# Fitting a helical minibinder to Streptococcus DnaA

This site on the Streptococcus chromosomal replication initiator protein DnaA poses a problem of mixed chemistry. Aromatic and aliphatic side chains lie on helices among arginines, lysines and polar amides, with loops alongside. A binder has to cover the greasy surfaces without burying polar groups that have no partner.

The target sequence: MMNNTGLDNKYQLKNFLEKDGNDLAKKGAVAVVENLGLQYNPLYIYGESGSGKTHLLQAIGNKVLENNPEKRVKYISAENLLENELEIQKVRSEEFDLLIVDDIQVLGEKDDMIQEKFFNLFNSQHIKNKQIVLSGDSEPDQLKNVQSRLIVRFKWGMTACLTSLEK

The starting minibinder, 78 residues long: SLFPFRKIFREGREEARATVERMRAEGKSPLEVENGAQEVYADYADKISKLAKRLGLPIMVASRAPRRLGKIIMAVLQ

Backbone model:
């Protein structure tokens, strides 16, 4: 069931929640874990490199599986997901309860065919109330070369900035 | 409130029903029929987004409408 989630178990939500700051991202993460698919869909996390985006994304996935081991969870980088249409089709057919896509800004490097296939994947998840969690390097409206219909959808849920806490 | 979207919900359901009935009559597979319903969903979800933007509606209202539309259209497949 969990053999190919893409998750690294070292990333734990507790560790993220114990740190000061990032209250909106924390609120979004907790709501997603507690109300999978029913609140803040998608959850869009953005921030600069090293802000902890991947940690938070994977921590959400790990917490969902901890609470409900029967849930189908997938973590994948946009680079790997969008490499070709075959991978997108495979993910769509598996109907994950939680789909986590890291670094979605990679969409802007892809042609309209790949973006259309991702658009179809997004809609297939969302129409069935399956949770989507995304990360990007910037807020949705600042993503370069990404179709406007996708930008609009990325804003349907919660958008939260993640700021590095080490300063 | 989802009241501003009631026409979109009604028209979306009607188009999904017509699409599903036509595709089943043509002998399409269950997967093909589901894909047809999802295309109706995408079209009407775009209409929701445009209306929500025009009306200046808050994110919470705008995010609930696509979810409601999804439930309506998926029910047509039953």
């Amino acid at each position: 069931m969990m053999n190919n989630t893409g998750l690294d178990n070292k990333y734990q939500l507790k560790n993220f929640l114990e740190k000061d700051g990032n209250d909106l991202a924390k609120k979004g993460a907790v709501a997603v874990v507690e109300n999978l698919g029913l609140q803040y869909n998608p959850l869009y996390i953005y921030g600069e490199s090293g802000s902890g985006k991947t940690h938070l994304l994977q921590a959400i996935g790990n917490k969902v599986l901890e609470n409900n081991p029967e849930k189908r969870v997938k973590y994948i980088s946009a680079e790997n997901l969008l490499e070709n249409e075959l991978e997108i089709q495979k993910v769509r057919s598996e109907e994950f309860d939680l789909l986590i896509v890291d670094d979605i800004q990679v969409l802007g490097e892809k042609d309209d065919m790949i973006q259309e296939k991702f658009f179809n994947l997004f809609n297939s998840q969302h129409i069935k109330n399956k949770q989507i969690v995304l990360s990007g390097d910037s807020e949705p409206d600042q993503l370069k070369n990404v179709q406007s219909r996708l930008i609009v959808r990325f804003k349907w849920g919660m958008t939260a900035c993640l700021t590095s806490l080490e300063k | 409130s989802l009241f501003p979207f009631r026409k979109i919900f009604r028209e979306g359901r009607e188009e999904a029903r017509a699409t599903v009935e036509r595709m089943r009559a043509e002998g399409k597979s269950p997967l093909e029929v589901e894909n047809g319903a999802q295309e109706v969903y995408a079209d009407y979800a775009d209409k929701i987004s445009k209306l929500a933007k025009r009306l200046g509606l808050p994110i919470m209202v705008a995010s609930r409408a696509p979810r409601r539309l999804g439930k309506i259209i998926m029910a047509v497949l039953q």

All structures and outcomes here are computed, so treat them as plausible predictions that no measurement has verified.

The binder presents its second and third helices to the target. Substitutions always refer to the binder, and each trial is made on the running best, initially the starting design.

## Trial 1: p.Ala42Val and p.Ser63Glu

For the binder carrying p.Ala42Val and p.Ser63Glu, association is predicted to be disfavored relative to the running best. On helix 2, Ala42 rests against target Phe119 and makes a backbone hydrogen bond with target Arg153. Valine adds contact with target Asn123 but loses that bond. On helix 3, Ser63 only grazes target Trp156, whereas glutamate hydrogen-bonds to the backbone of target Tyr40 and Asn41. The branched valine may cost more than those bonds repay, though the two effects are not separated.

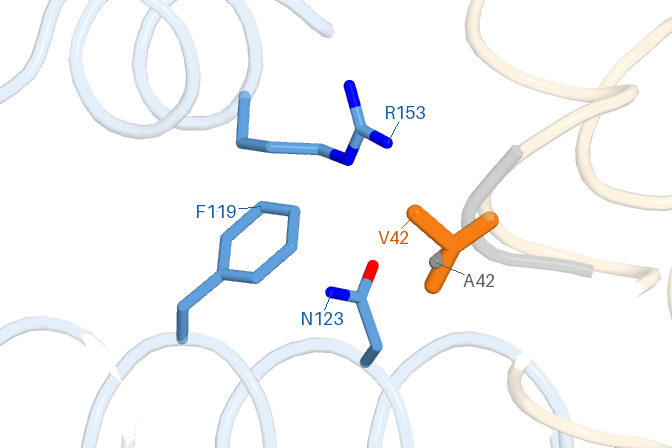
The p.Ala42Val site, with the old side chain gray, the new one orange, and target Phe119, Asn123 and Arg153 blue. The close-ups each come from a single predicted structure, whose polar contacts are dashed; a bond that most other predictions lack is treated as absent in the text.

## Trial 2: p.Asp46Glu and p.Gly70Phe

For p.Asp46Glu with p.Gly70Phe, the computed verdict is strongly detrimental. Binder Asp46 had formed a salt bridge with target Arg153, and binder Gly70 had just brushed target Ile127. The variant cannot be placed reliably, so its contacts are unknown. A phenyl ring may not fit where glycine sat, but that is conjecture.

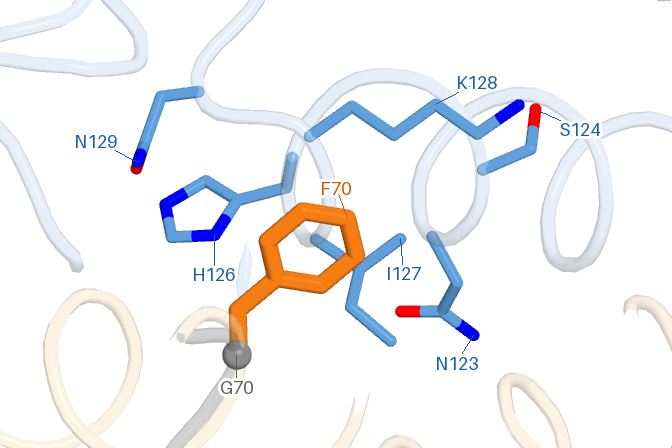
The p.Gly70Phe substitution, overlaid on the earlier pose, near target Asn123, His126, Ile127 and Asn129.

## Trial 3: p.Tyr41His and p.Ser49Ala

The variant with p.Tyr41His and p.Ser49Ala is judged far worse than the running best in predicted binding. On helix 2, Tyr41 lies against target Asn123 and Ile127 and hydrogen-bonds to target His126, while Ser49 bonds to target Trp156. Histidine has less reach and alanine has no hydroxyl, so either could weaken an anchor. No dependable pose emerges to tell us which.

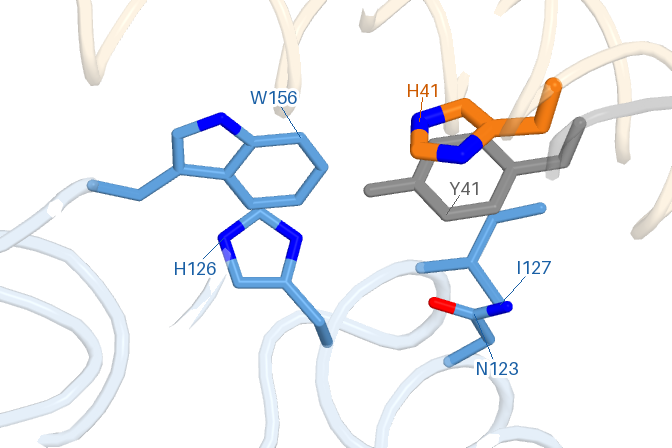
The p.Tyr41His site with target Asn123, His126, Ile127 and Trp156.

## Trial 4: p.Ile59Leu

Relative to the running best, p.Ile59Leu seems to leave modelled complex formation essentially unaffected, and it is not kept. Ile59, on helix 3, skims target Lys155, Trp156 and Gly157, and leucine skims the first two. Such a marginal contact probably cannot discriminate between isomeric hydrocarbons.

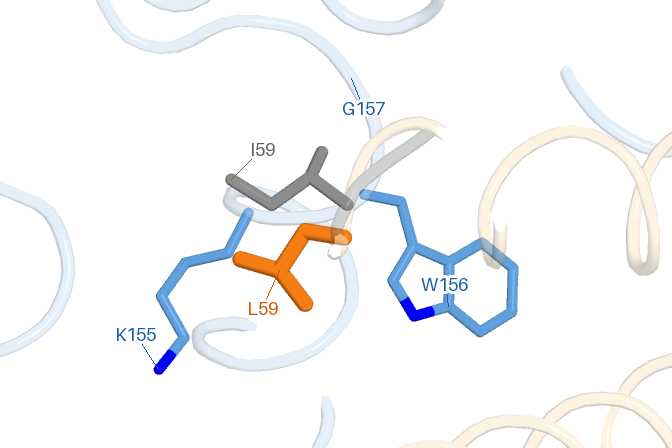
The p.Ile59Leu site with target Lys155, Trp156 and Gly157.

## Trial 5: p.Gln38Asp and p.Met74Tyr

The binder with p.Gln38Asp and p.Met74Tyr is a much weaker predicted hit than the running best. Binder Gln38 hydrogen-bonds to target Arg92 and contacts target Ser124 and Ile127, while binder Met74 covers target Ile127 and Lys128. The variant's placement is too uncertain to interpret. Aspartate may be too short, or tyrosine too bulky and rigid to replace methionine.

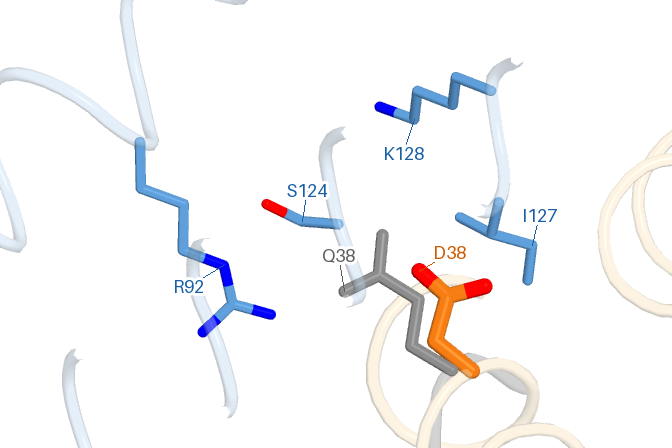
The p.Gln38Asp substitution, overlaid on the earlier pose, with target Arg92, Ser124, Ile127 and Lys128.

## Trial 6: p.Gln38Glu

The p.Gln38Glu variant gains predicted affinity and becomes the running best. Glutamate keeps glutamine's packing against target Ser124 and Ile127. It also turns the hydrogen bond with target Arg92 into a salt bridge, adds another to target Lys128, and hydrogen-bonds to Ser124. Since the shape hardly changes, the advantage over glutamine probably comes from placing a negative charge between two basic groups.

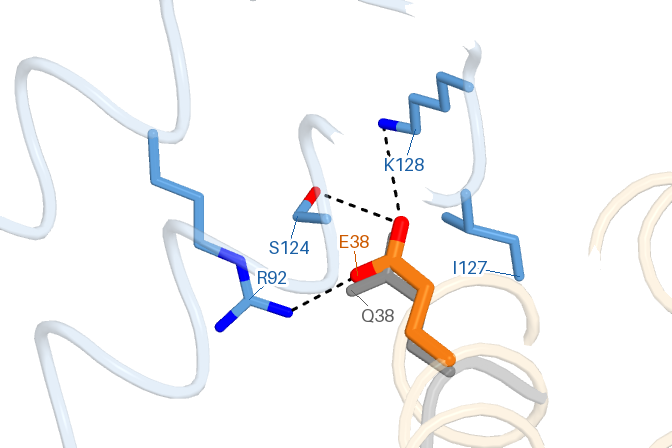
The p.Gln38Glu site with target Arg92, Ser124, Ile127 and Lys128.

## Trial 7: p.Glu34Asp and p.Met74Phe

With p.Glu34Asp and p.Met74Phe, computed association is heavily disfavored relative to the running best. Binder Glu34 had paired with target Lys128, and binder Met74 had leaned on target Ile127. Once again a variant with a ring at position 74 has no trustworthy pose. That makes the ring a suspect, although each time it comes with a shortened side chain on helix 2.

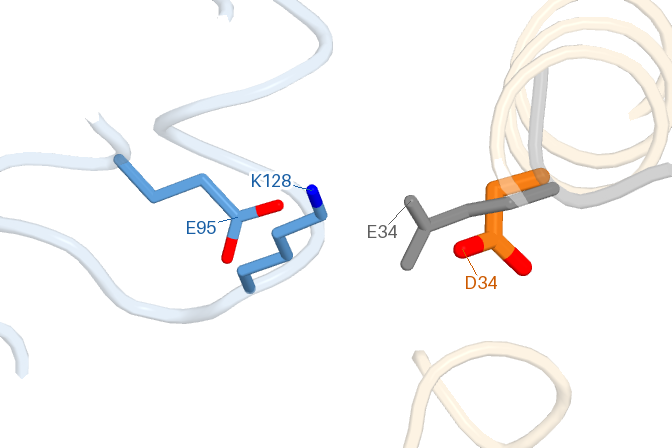
The p.Glu34Asp substitution, overlaid on the earlier pose, with target Glu95 and Lys128.

## Trial 8: p.Glu39Arg and p.Ser63Glu

The predicted verdict on p.Glu39Arg with p.Ser63Glu is beneficial, and both are carried forward. Before the change, binder Ser63 touches target Trp156 and bonds to its backbone. Glutamate still touches Trp156 but bonds instead to the loop backbone at target Tyr40 and Asn41, and backbone amides are natural partners for a carboxylate. Binder Arg67 also gains a bond to the backbone of target Gly37 and packing against target Leu38.

Neither residue at binder position 39 makes a persistent contact. The hold on the loop is thus the visible explanation, but the charge reversal could contribute at a distance.

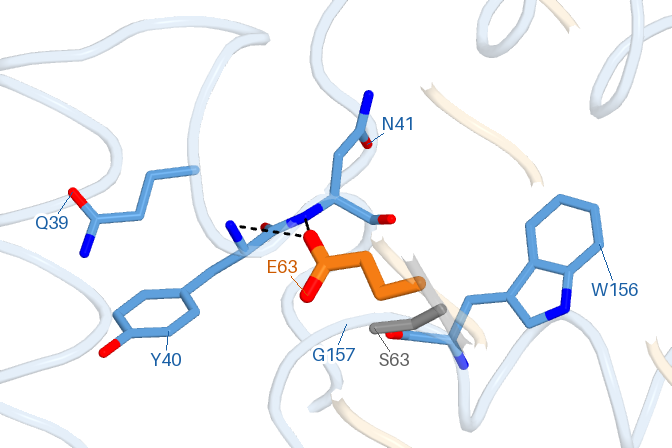
The p.Ser63Glu site with target Gln39, Tyr40, Asn41 and Trp156.

## Trial 9: p.Asp46Glu and p.Ile59Leu

Set against the running best, the variant with p.Asp46Glu and p.Ile59Leu is predicted to bind worse. Binder Glu46 preserves the salt bridge to target Arg153, and binder Leu59 keeps a faint contact with target Lys155 while losing one with Trp156. Leucine alone made little difference earlier, so the longer acid is the likelier cause, though the contacts do not show why.

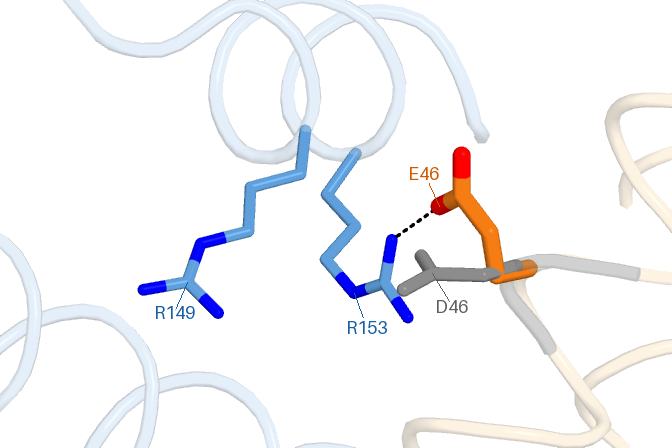
The p.Asp46Glu site with target Arg149 and Arg153.

## Trial 10: p.Met74Gln

Relative to the running best, p.Met74Gln seems to disfavor complex formation in the model. Glutamine still meets target Ile127, while binder Glu63 loses its packing against target Trp156. An amide is costly to strip of water and finds no partner on an isoleucine side chain, so methionine's flexible, nonpolar chain is probably the better match.

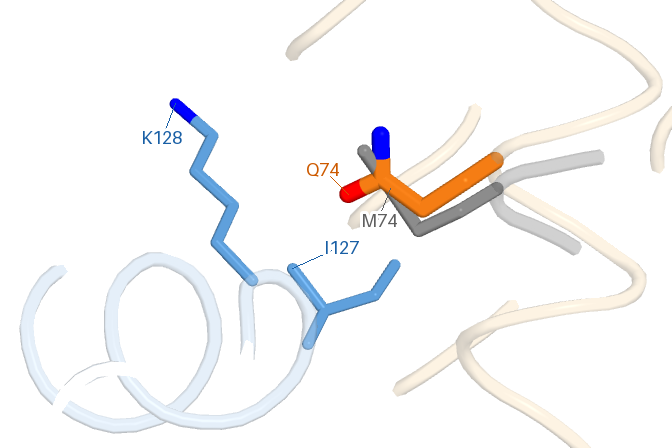
The p.Met74Gln site with target Ile127 and Lys128.

## Trial 11: p.Asp46Glu and p.Gly70Ala

The binder with p.Asp46Glu and p.Gly70Ala is computed to be a weaker hit than the running best. The salt bridge to target Arg153 survives, and alanine packs against target Ile127 where glycine hardly reached it. These contacts do not explain the loss. The methyl might crowd helix 3 against the target, or the longer acid might be costlier to hold still.

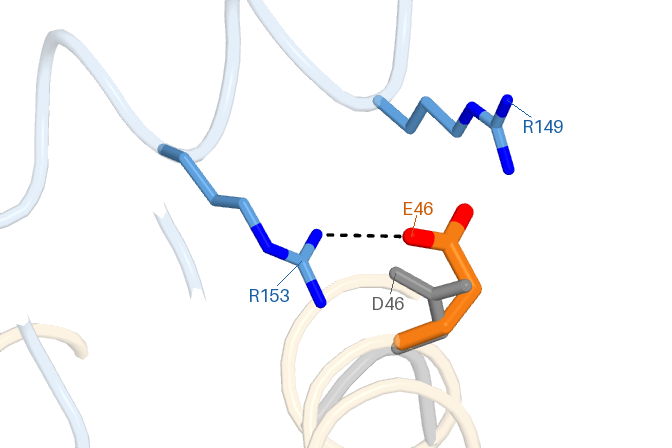
The p.Asp46Glu substitution beside target Arg149 and Arg153.

## Trial 12: p.Ala42Val and p.Gly70Ala

The variant with p.Ala42Val and p.Gly70Ala loses a great deal of predicted affinity. Binder Val42 keeps alanine's contacts with target Phe119 and Asn123 but again forfeits the backbone bond with target Arg153. Binder Ala70 again presses on target Ile127. Added bulk on both helices may prevent close seating, though the blame cannot be apportioned.

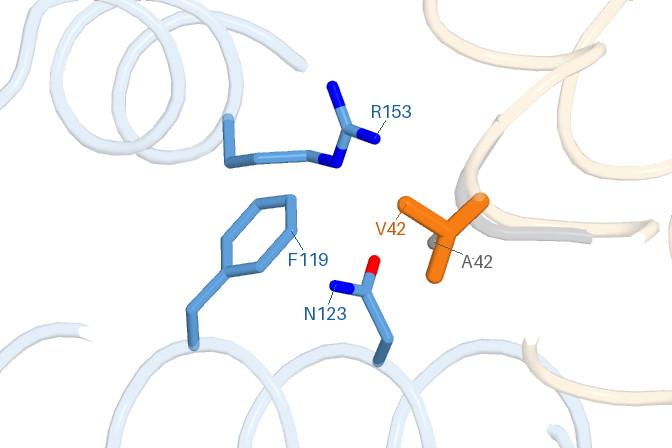
The p.Ala42Val site with target Phe119, Asn123 and Arg153.

## Trial 13: p.Glu38Thr and p.Pro66Met

For the binder carrying p.Glu38Thr and p.Pro66Met, predicted association is strongly favored over the running best, and both substitutions are kept. Threonine gives up glutamate's salt bridges to target Arg92 and Lys128 and its contacts with Ser124 and Ile127, settling against target Asn123 instead. Methionine, like proline before it, lies on target Trp156.

The surrounding interface shifts too. Binder Arg39 now pairs with target Glu116, although it also approaches the positive charge of target Arg149. Binder Tyr41 trades packing on target Asn123 for His126. Binder Asp46 loses its salt bridge to target Arg153, and binder Glu63 comes off target Trp156.

Methionine suits a helix better than proline and may mould itself to the indole ring, while the smaller threonine may let helix 2 reseat. Either or both could outweigh the lost salt bridges.

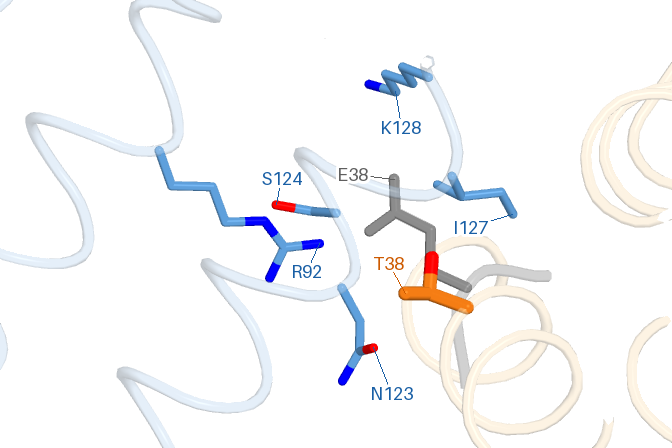
The p.Glu38Thr site with target Arg92, Asn123, Ser124, Ile127 and Lys128.

## Trial 14: p.Glu34Asp and p.Glu63His

For p.Glu34Asp with p.Glu63His, the modelled verdict is severely detrimental. Binder Asp34 keeps the salt bridge to target Lys128 and adds one to Arg92, and binder Asp46 regains target Arg153. Histidine still lies against target Gln39 and Tyr40 but loses glutamate's bonds to the backbone of target Tyr40 and Asn41. Binder Ile59 also leaves target Gly157. The loop bonds seem to matter more than the added ion pairs, though Asp34 may carry its own cost.

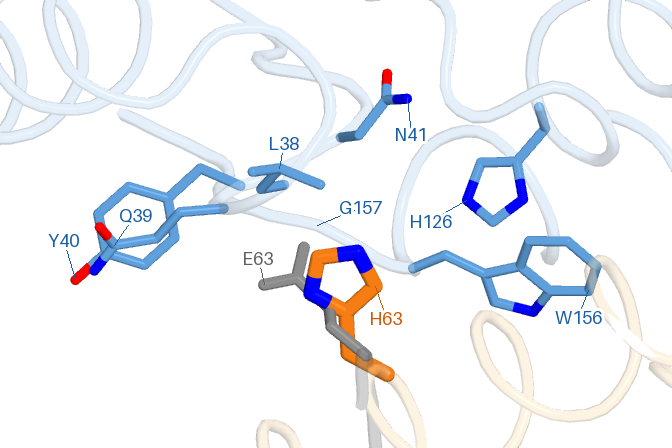
The p.Glu63His site with target Leu38, Gln39, Tyr40, Asn41 and Trp156.

## Trial 15: p.Glu63Ala

Compared with the running best, the p.Glu63Ala variant is judged worse in computed binding. Alanine loses the bonds to the target loop and only grazes target Leu38 and Gln39. Binder Thr38 picks up target Ile127, but binder Ala42 and Ser49 lose target Phe119 and Trp156, respectively. This single substitution isolates the predicted value of Glu63, which probably steadies the wider interface by holding the loop.

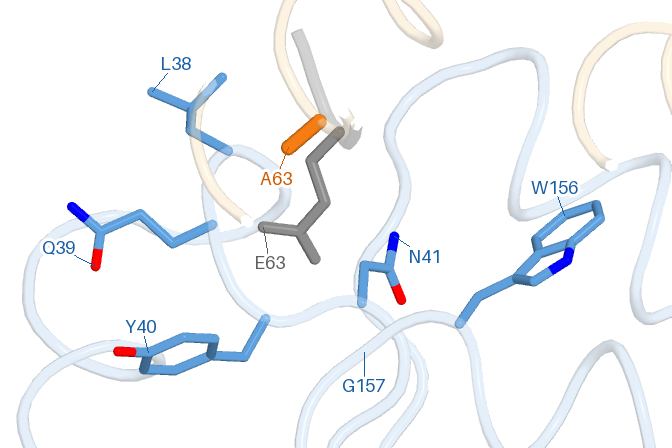
The p.Glu63Ala site with target Leu38, Gln39, Tyr40 and Asn41.

## Trial 16: p.Tyr41Arg and p.Arg67His

Relative to the running best, p.Tyr41Arg with p.Arg67His is expected to disfavor complex formation. Binder Arg41 reproduces tyrosine's contacts with target His126 and Ile127. Binder His67 stays against target Asn129 and bonds to it, but loses arginine's packing and backbone bond with target Leu38.

Elsewhere, binder Glu34 and Asn35 gain contacts, while binder Ala42 comes away from target Phe119 and Asn123, and binder Ser49 from target Trp156. A looser grip on the loop and a shifted helix 2 are both plausible causes.

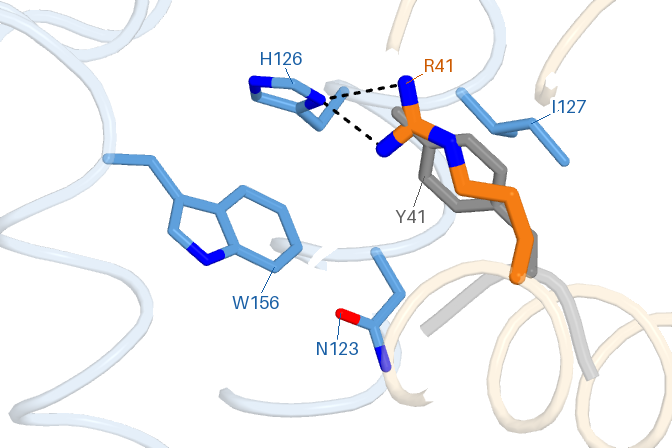
The p.Tyr41Arg site with target Asn123, His126, Ile127 and Trp156.

## Trial 17: p.Ala42Leu

The p.Ala42Leu variant suffers a large loss of predicted affinity. Leucine retains alanine's contacts, including the backbone bond, and adds packing against target Arg153 and Trp156. Binder Glu34 gains a salt bridge to target Arg92 and binder Arg39 escapes target Arg149, but binder Ser49 loses target Trp156. Those changes alone hardly account for the drop. Together with the valine variants, the result suggests that bulk here props the surfaces apart.

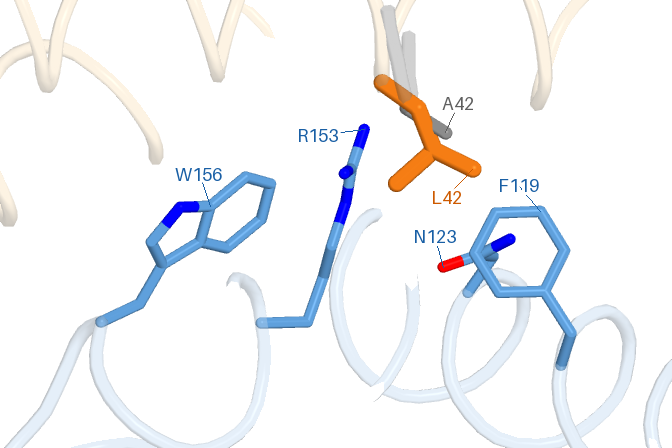
The p.Ala42Leu site with target Phe119, Asn123, Arg153 and Trp156.

## The resulting design and the target's preferences

The overall best is the design from trial 13, which has a confidently modelled interface and is predicted to bind far better than the start. Relative to the start, it carries p.Gln38Thr, p.Glu39Arg, p.Ser63Glu and p.Pro66Met.

Its sequence: SLFPFRKIFREGREEARATVERMRAEGKSPLEVENGATRVYADYADKISKLAKRLGLPIMVAERAMRRLGKIIMAVLQ

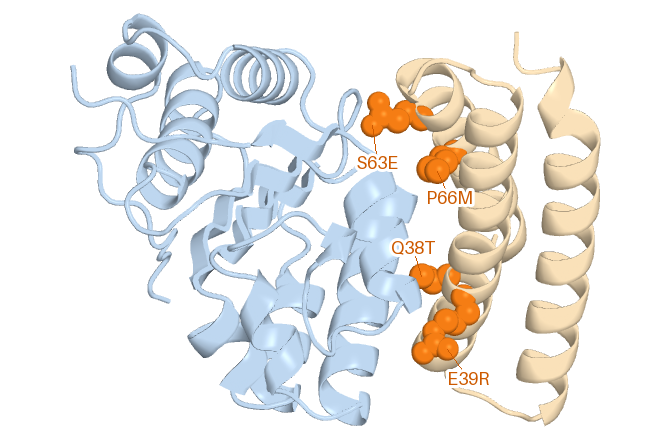
The whole final complex, with the target pale blue, the binder pale orange, and side chains that differ from the start as orange spheres.

On binder helix 2, the predictions favor a small alanine at 42 against target Phe119 and Asn123, and tyrosine at 41 against target His126 and Ile127. Binder Glu34 and Arg39 supply complementary charges for target Lys128 and Glu116. At binder position 38, glutamate improves on glutamine, but threonine combined with Met66 does much better still.

On helix 3, they favor glutamate at 63 and arginine at 67, both long enough to bond to the backbone of the target's Leu38 to Asn41 loop. Flexible, nonpolar methionines at 66 and 74 cover target Trp156 and Ile127. The cases for binder Ala42, Glu63 and Met74 are the firmest, because single substitutions test them.

The predictions argue against bulk at binder position 42, a polar amide at 74 and removal of the carboxylate at 63. More tentatively, from paired substitutions, they discourage rings at 74, enlarging Gly70 and lengthening Asp46. Overall they favor close seating of both helices and a hold on the target loop over simply adding contacts or salt bridges.